Side-chain replacements in a minibinder designed against a MafI family immunity protein

The target was a MafI family immunity protein from Enterobacterales, possibly a single domain of it. The site was a mostly helical surface where hydrophobic and aromatic side chains lay beside a run of acidic ones.

Target sequence: MFAERIISFGRKLNGKLDQGLLDGALDYIKFNEEPLALEILCDHICEYDINVSQAEYDEVIELAKDMGFDINDAPYKHMKDLVI

Starting binder, 79 residues: VRDEARRRLYSLLREFYDIRHKAKKSSGAEKEKYIEMLKEIAEEIKTAFEEIADEVESPAFKRRMFEHLRDLMRSIENL

Backbone model:
């Protein structure tokens, strides 16, 4: 189930991403819109220049791939620049 | 077919994110050109949201989608 993986990733952004933005993205899971939840969350990371670890990046890229996203598209392609 | 509005929405969102990224790295007339493109894409995103909203029976979901559109519009203003 992708919902649990998206939530687990989102929790790693606590303290880094504004709580309102984080909660807003994750709300889409309640509506069975997991693809929107992940894309919006990743866009927030890019828009607000949230640094992620290599492990966090690998996790979200694998999640996006498993969900059928093209990781060569935005927002995923822009996230590489935020790995520290 | 019934997922066509969602596929269109995802495509528009990806284009929006890409153009906004370019706008952040540009200046002057080039930035203004990207801002105009983003406004046009945002109108298409609004239409896609409205199509999805007509299919859902949840006022909370509709509110979340329009709050998201509002956030996208604000991000243009912050360029």
């Amino acid at each position: 189930m992708f919902a649990e993986r998206i939530i687990s990733f989102g929790r790693k952004l606590n303290g880094k991403l504004d709580q309102g933005l984080l909660d807003g993205a994750l709300d889409y899971i309640k509506f069975n819109e997991e693809p929107l939840a992940l894309e919006i969350l990743c866009d927030h990371i890019c828009e607000y220049d949230i640094n992620v670890s290599q492990a966090e990046y690998d996790e979200v890229i694998e999640l996006a791939k498993d969900m059928g996203f093209d990781i060569n598209d935005a927002p995923y392609k822009h996230m590489k620049d935020l790995v520290i | 077919v019934r997922d066509e509005a969602r596929r269109r929405l995802y495509s528009l969102l990806r284009e929006f994110y890409d153009i906004r990224h370019k706008a952040k790295k540009s200046s002057g007339a080039e930035k203004e050109k990207y801002i105009e493109m983003l406004k046009e894409i945002a109108e298409e995103i609004k239409t896609a949201f409205e199509e999805i909203a007509d299919e859902v029976e949840s006022p909370a979901f509709k509110r979340r989608m329009f709050e998201h559109l509002r956030d996208l519009m604000r991000s243009i203003e912050n360029l």

The binder's first helix ran along target E33, L36, E39, D43, E47 and H78, while its third helix faced target G24, D27, Y28, F31 and I40. All structures and effects described here were computed, and none was confirmed by experiment. Each variant was made from, and compared with, the best design so far.

Variant 1 carried Y17->S, in the first helix, and predicted affinity increased. The tyrosine had rested against target D43, A74 and P75, whereas serine formed a hydrogen bond with D43. Binder L13 also reached target E39, and binder K24 the backbone of target C46. A smaller side chain may have let the helix settle closer. The replacement was kept.

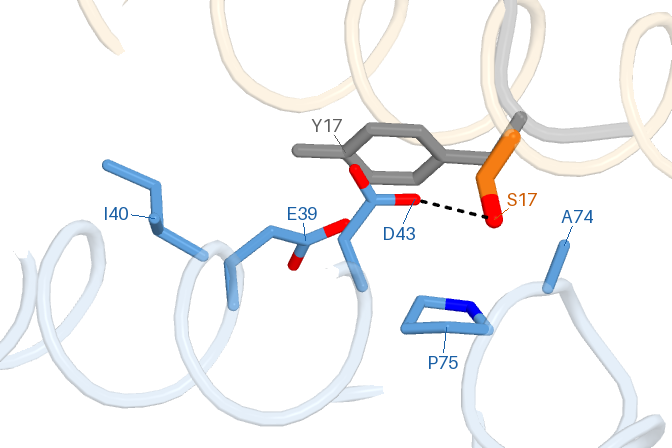
Y17->S near target E39, I40, D43, A74 and P75, with the old side chain in gray, the new one in orange and target residues in blue. Here and below, any dashes link polar atoms that lie close in one sampled model; some don't hold up in repeat predictions, and the text doesn't count them.

Variant 2 combined L9->A, R14->Q, R20->Y and R64->K and was much less likely to bind, by the model. Binder position 9 lost target L36, and positions 14 and 20 gave up their salt bridges to target D73, D43 and E47. K64 retained the bridge to target D27 but no longer reached F31. Both charge pairing and hydrophobic contact had diminished, so no single cause could be assigned. The variant was discarded.

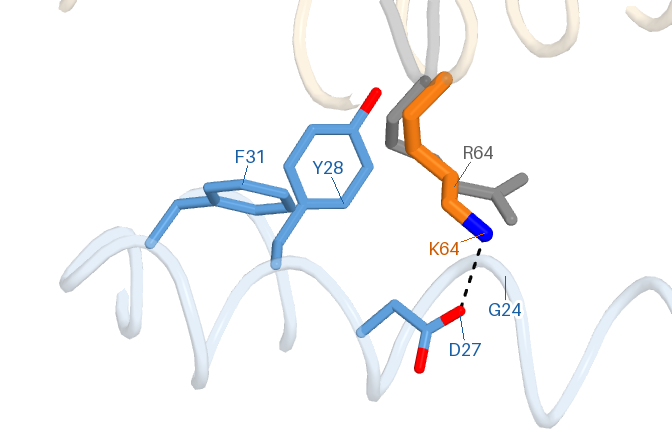
R64->K with target G24, D27, Y28 and F31.

In variant 3, A60->G in the third helix was predicted to be tolerated, with little change either way. Alanine had lain against target F31, which glycine only grazed, suggesting that this methyl group contributed little. Alanine was retained.

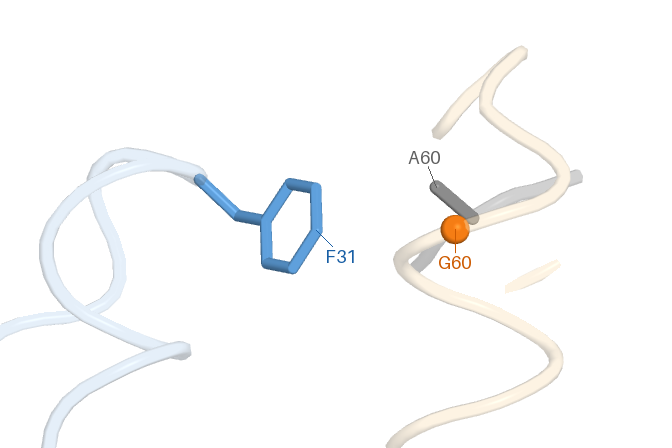
A60->G beside target F31.

Variant 4 introduced Y10->L, which was predicted to stabilize the complex. Leucine preserved the first helix's contacts with target P35 and L36 and added E39, while binder R14 switched its salt bridge from target D73 to E39. A compact aliphatic group probably fitted this nonpolar patch better than the longer aromatic ring. L10 was carried forward.

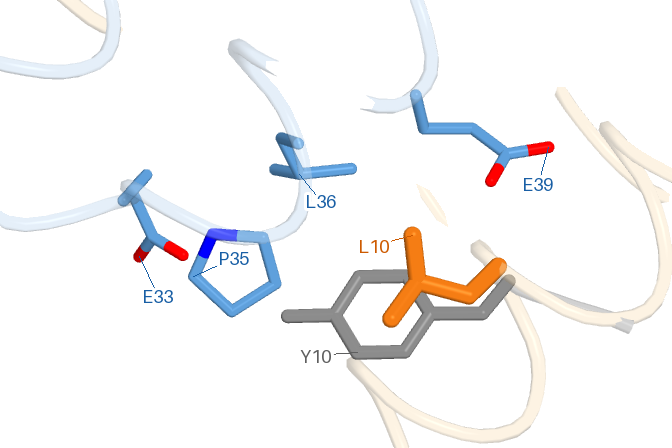
Y10->L with target E33, P35, L36 and E39.

With L13->N, variant 5 showed a decrease in predicted affinity. Leucine, one helical turn from binder L10, had leaned on target E39, but asparagine made only marginal contact with E39 and L36. New polar contacts elsewhere, including a salt bridge from binder R14 to target D73, apparently did not compensate for the lost nonpolar surface. Leucine stayed.

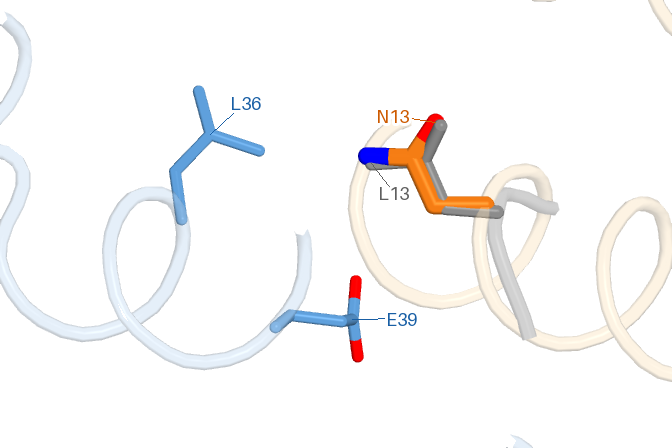
L13->N near target L36 and E39.

The replacement in variant 6, H68->M, left predicted affinity essentially unchanged. Methionine sat against target I40 as histidine had, and small gains and losses elsewhere seemed to cancel. That third-helix contact did not appear to require an imidazole ring, although H68 remained in place.

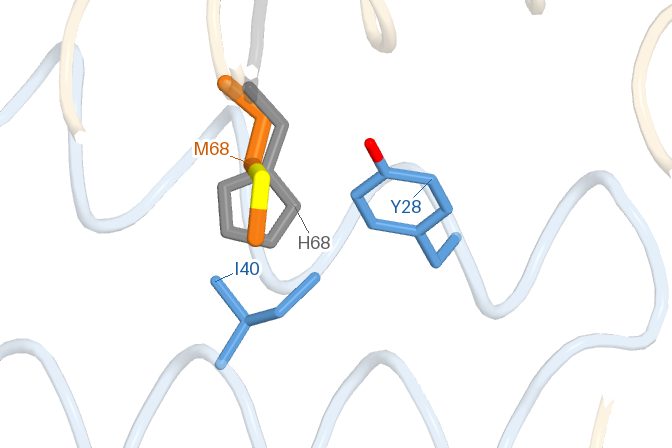
H68->M with target Y28 and I40.

Variant 7 paired I52->V with R64->L and was more likely to bind, by the model. L64 covered target G24, D27, Y28 and F31, as arginine had, without the salt bridge to D27. In the second helix, V52 came just within reach of target E33, and binder F49 gained contact with target Y28. The aromatic patch plausibly suited a hydrophobic partner, but neither replacement was tested alone. Both were adopted.

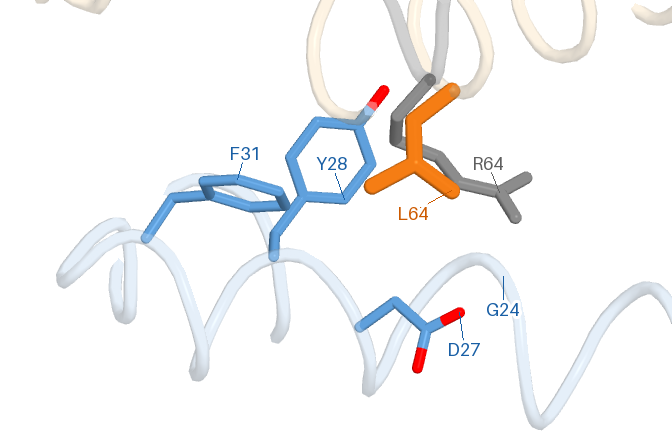
R64->L against target G24, D27, Y28 and F31.

Variant 8, K24->Y, was predicted to be severely damaging. Lysine had formed a salt bridge with target D49 and hydrogen bonds with the backbone of target C46 and E47, whereas tyrosine found no stable partner. A flexible, positively charged side chain can serve a carboxylate and backbone carbonyls together, which probably made lysine an anchor at this end of the first helix. K24 was retained.

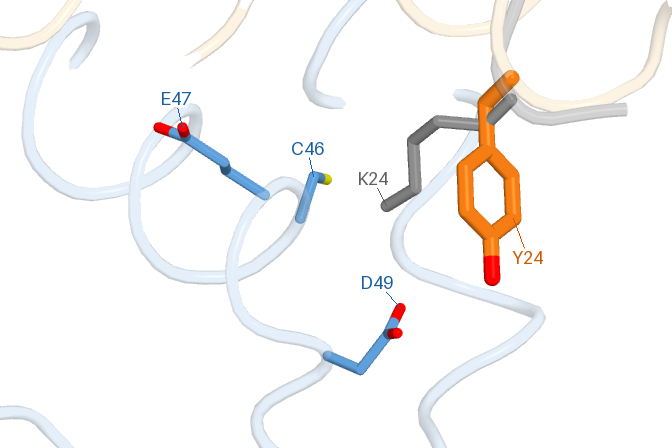
K24->Y near target C46, E47 and D49.

D18->T and H21->P together made variant 9, and predicted affinity fell sharply. Binder D18 had formed a salt bridge with target K77, and both original residues had hydrogen-bonded to target H78. Threonine and proline kept only glancing contacts with target A74 and H78, respectively. Proline may also have distorted the first helix, since it lacks a backbone amide hydrogen. Neither was kept.

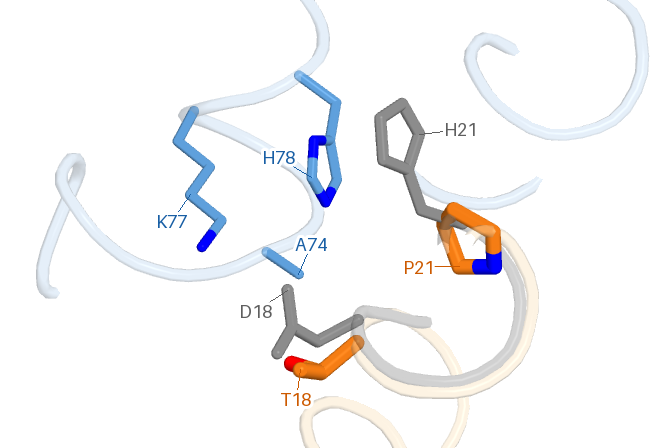
D18->T and H21->P with target A74, K77 and H78.

Variant 10 contained L10->M, R14->K, R20->N and F61->E, a set predicted to destabilize the complex strongly. M10 and K14 preserved the earlier contacts and added target F69. N20, however, lost the salt bridges to target D43 and E47, while E61 lost target Y28 and brought a negative charge close to target E33. These latter replacements were the likelier causes, though they were not isolated. The set was rejected.

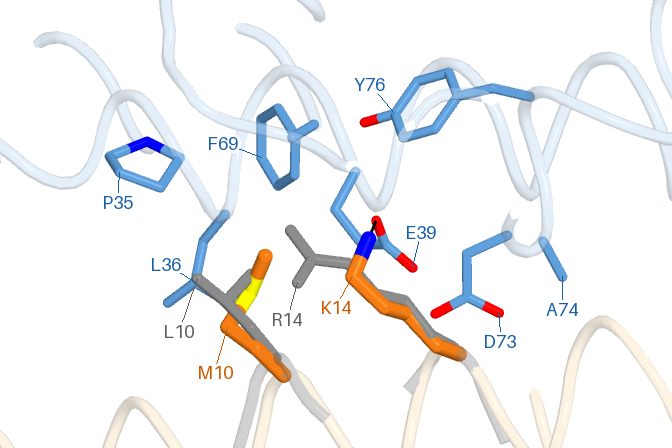
R14->K and L10->M with target P35, L36, E39, F69, D73, A74 and Y76.

In variant 11, L9->M, F61->R, L64->P and L72->I were expected to hurt considerably. M9 lost target L36, R61 stayed with target F31 but left Y28, and P64 no longer covered target G24 and D27. I72 lost a faint contact with target D43. Thinner hydrophobic coverage and a proline within the third helix could each have contributed. The best design so far was unchanged.

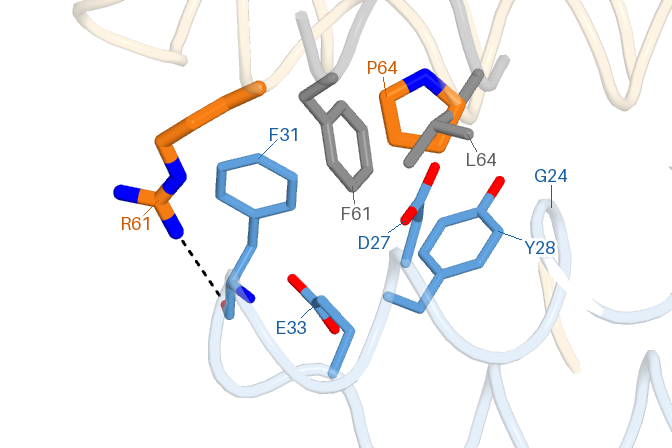
L64->P and F61->R with target G24, D27, Y28, F31 and E33.

Variant 12 tested L72->F, which was predicted to be advantageous. Phenylalanine, like leucine, only brushed target D43, so its own contacts did not explain the result. One turn away, binder H68 gained contact with target G24 and Y28, including a hydrogen bond to the latter. The larger ring may have acted indirectly by adjusting how the third helix sat. F72 was carried forward.

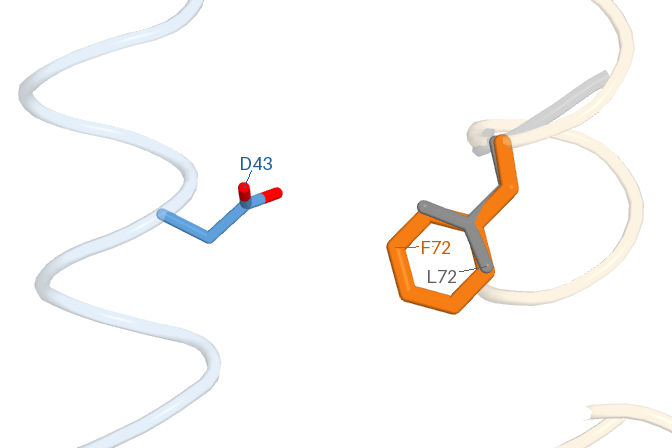
L72->F near target D43.

Variant 13, L10->A, was less likely to bind, by the model. Alanine lost target P35 and L36 and scarcely reached E39. Taken with the earlier tyrosine, this suggested that the patch favored a medium-sized hydrophobic side chain, large enough to fill it without crowding. L10 stayed.

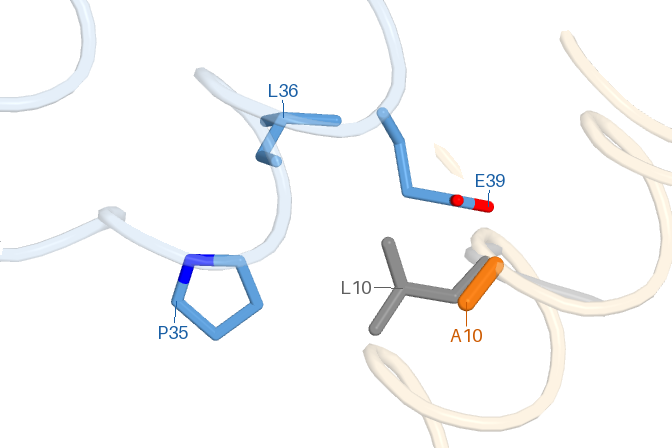
L10->A with target P35, L36 and E39.

For variant 14, S17->R with H21->N, predicted affinity decreased steeply. R17 formed salt bridges with target E39 and D43, and N21 hydrogen-bonded to target H78 instead of resting against it. Meanwhile, binder L13 lost target E39, and binder D18 lost target A74 and H78. Bulk at position 17 may have displaced these neighbors despite the complementary charge, consistent with variant 1, although N21 could have contributed. Both replacements were dropped.

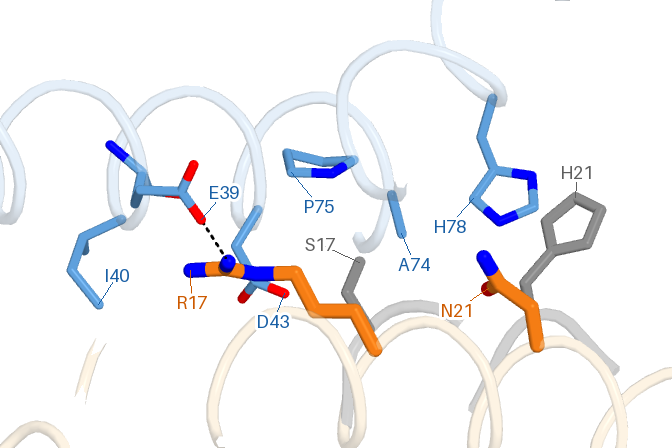
S17->R and H21->N with target E39, I40, D43, A74, P75 and H78.

Variant 15 brought together R14->S, R20->K, E57->G and D71->L and was expected to help. S14 exchanged the salt bridge to target E39 for hydrogen bonds with E39 and the backbone of target A74. K20 preserved the bridges to target D43 and E47, and loop position 57 remained without a steady target partner. D71 had hydrogen-bonded to target Y48 but lay near the like-charged E47, whereas L71 met target L21. Relief of that repulsion was one plausible benefit, though the credit could not be divided. All four were adopted.

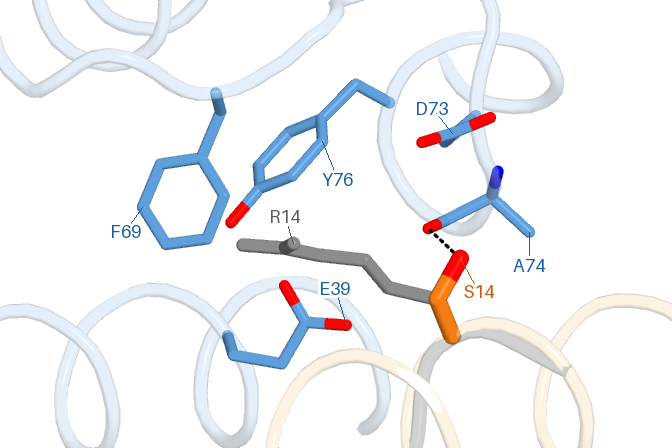
R14->S with target E39, F69, D73, A74 and Y76.

S14->N and A60->L, in variant 16, were together predicted to be neutral. N14 kept serine's hydrogen bonds, added another to target E39 and touched target D73. L60 lay against target F31 as alanine had, while binder L64 lost that contact. The larger side chains brought no evident net benefit and were not kept.

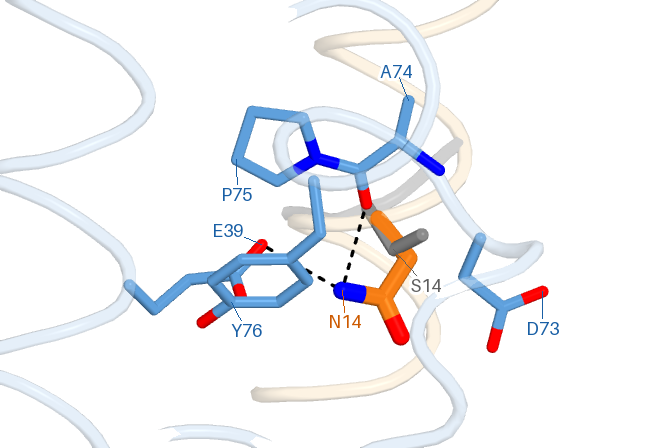
S14->N with target E39, D73, A74, P75 and Y76.

Variant 17 combined D18->I and H68->L and was far less likely to bind, by the model. The binder could not be placed reliably, so no new contacts could be interpreted. Binder D18 had engaged target A74, K77 and H78, and binder H68 had engaged target G24, Y28 and I40. Because methionine had been tolerated at position 68, loss of the aspartate was the stronger suspect, but this remained unproven. The variant was discarded.

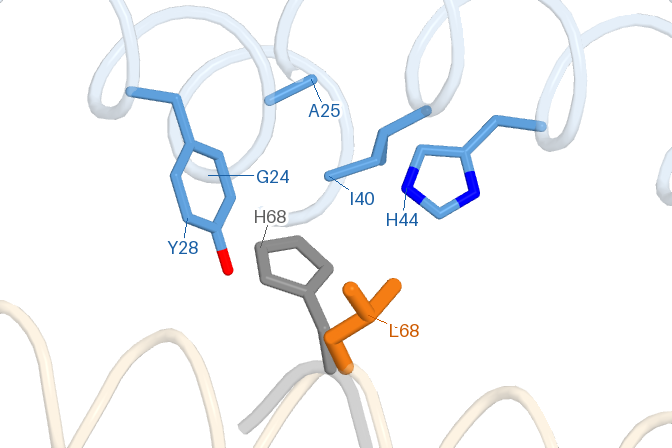
H68->L with target G24, A25, Y28, I40 and H44.

In variant 18, R2->L and H68->T made no appreciable difference to predicted affinity. Binder position 2 had no lasting target contact with either residue. T68 kept a hydrogen bond to target Y28 but lost the wider contact with G24, Y28 and I40, again suggesting latitude at this position. Neither was carried forward.

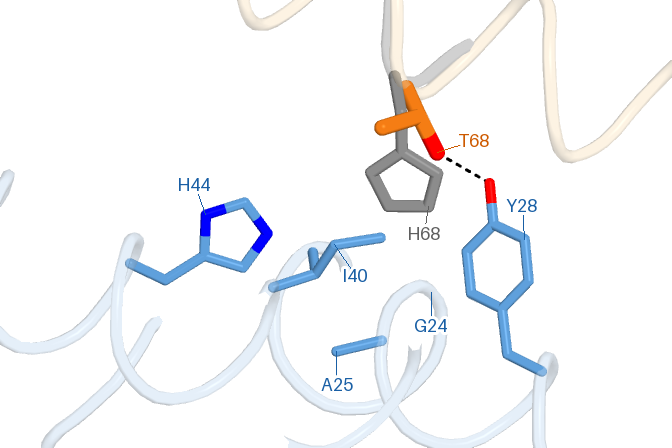
H68->T with target G24, A25, Y28, I40 and H44.

Variant 19, R6->H, was predicted to be tolerated without gain. Histidine replaced the salt bridge to target E33 with a hydrogen bond, and binder R2 formed a bridge to E33 instead. This compensation from one turn away may have masked the loss. R6 was retained.

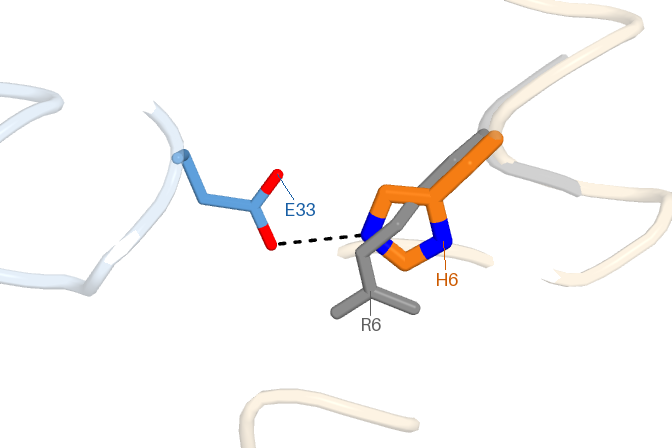
R6->H beside target E33.

The best design overall was variant 15, which carried Y10->L, R14->S, Y17->S, R20->K, I52->V, E57->G, R64->L, D71->L and L72->F. By the model, it was much more likely to bind than the starting design, and its interface was predicted with confidence.

Final binder: VRDEARRRLLSLLSEFSDIKHKAKKSSGAEKEKYIEMLKEIAEEIKTAFEEVADEVGSPAFKRLMFEHLRLFMRSIENL

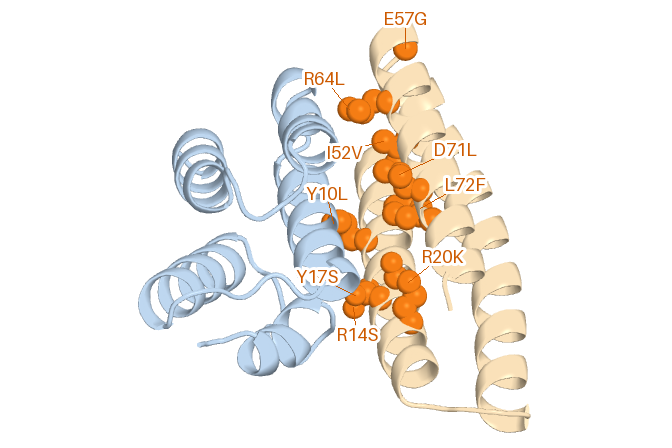
The whole final complex, with the target in pale blue, the binder in pale orange and side chains that differ from the start as orange spheres.

On the binder's first helix, the predictions favored leucine at positions 10 and 13, against target P35, L36 and E39, a small polar residue at 17, facing target D43, and lysine at 24, by target D49 and the adjoining backbone. Evidence from combined replacements also supported leucine at 9, a positive charge at 20 for target D43 and E47, and D18 and H21 for target K77 and H78. On the third helix, the favored designs presented hydrophobic F61 and L64 to target Y28 and F31, and L71 to target L21, with F72 apparently helping indirectly. Binder positions 6, 14, 60 and 68 allowed some variation.

The predictions argued against bulk at binder position 17, shrinking position 10, making position 13 polar and removing the lysine at 24. Less directly, they disfavored helical prolines and acidic side chains beside the target's carboxylates. Extra salt bridges were no assurance of higher predicted affinity, and the favored designs placed charges selectively around closely fitting hydrophobic contacts.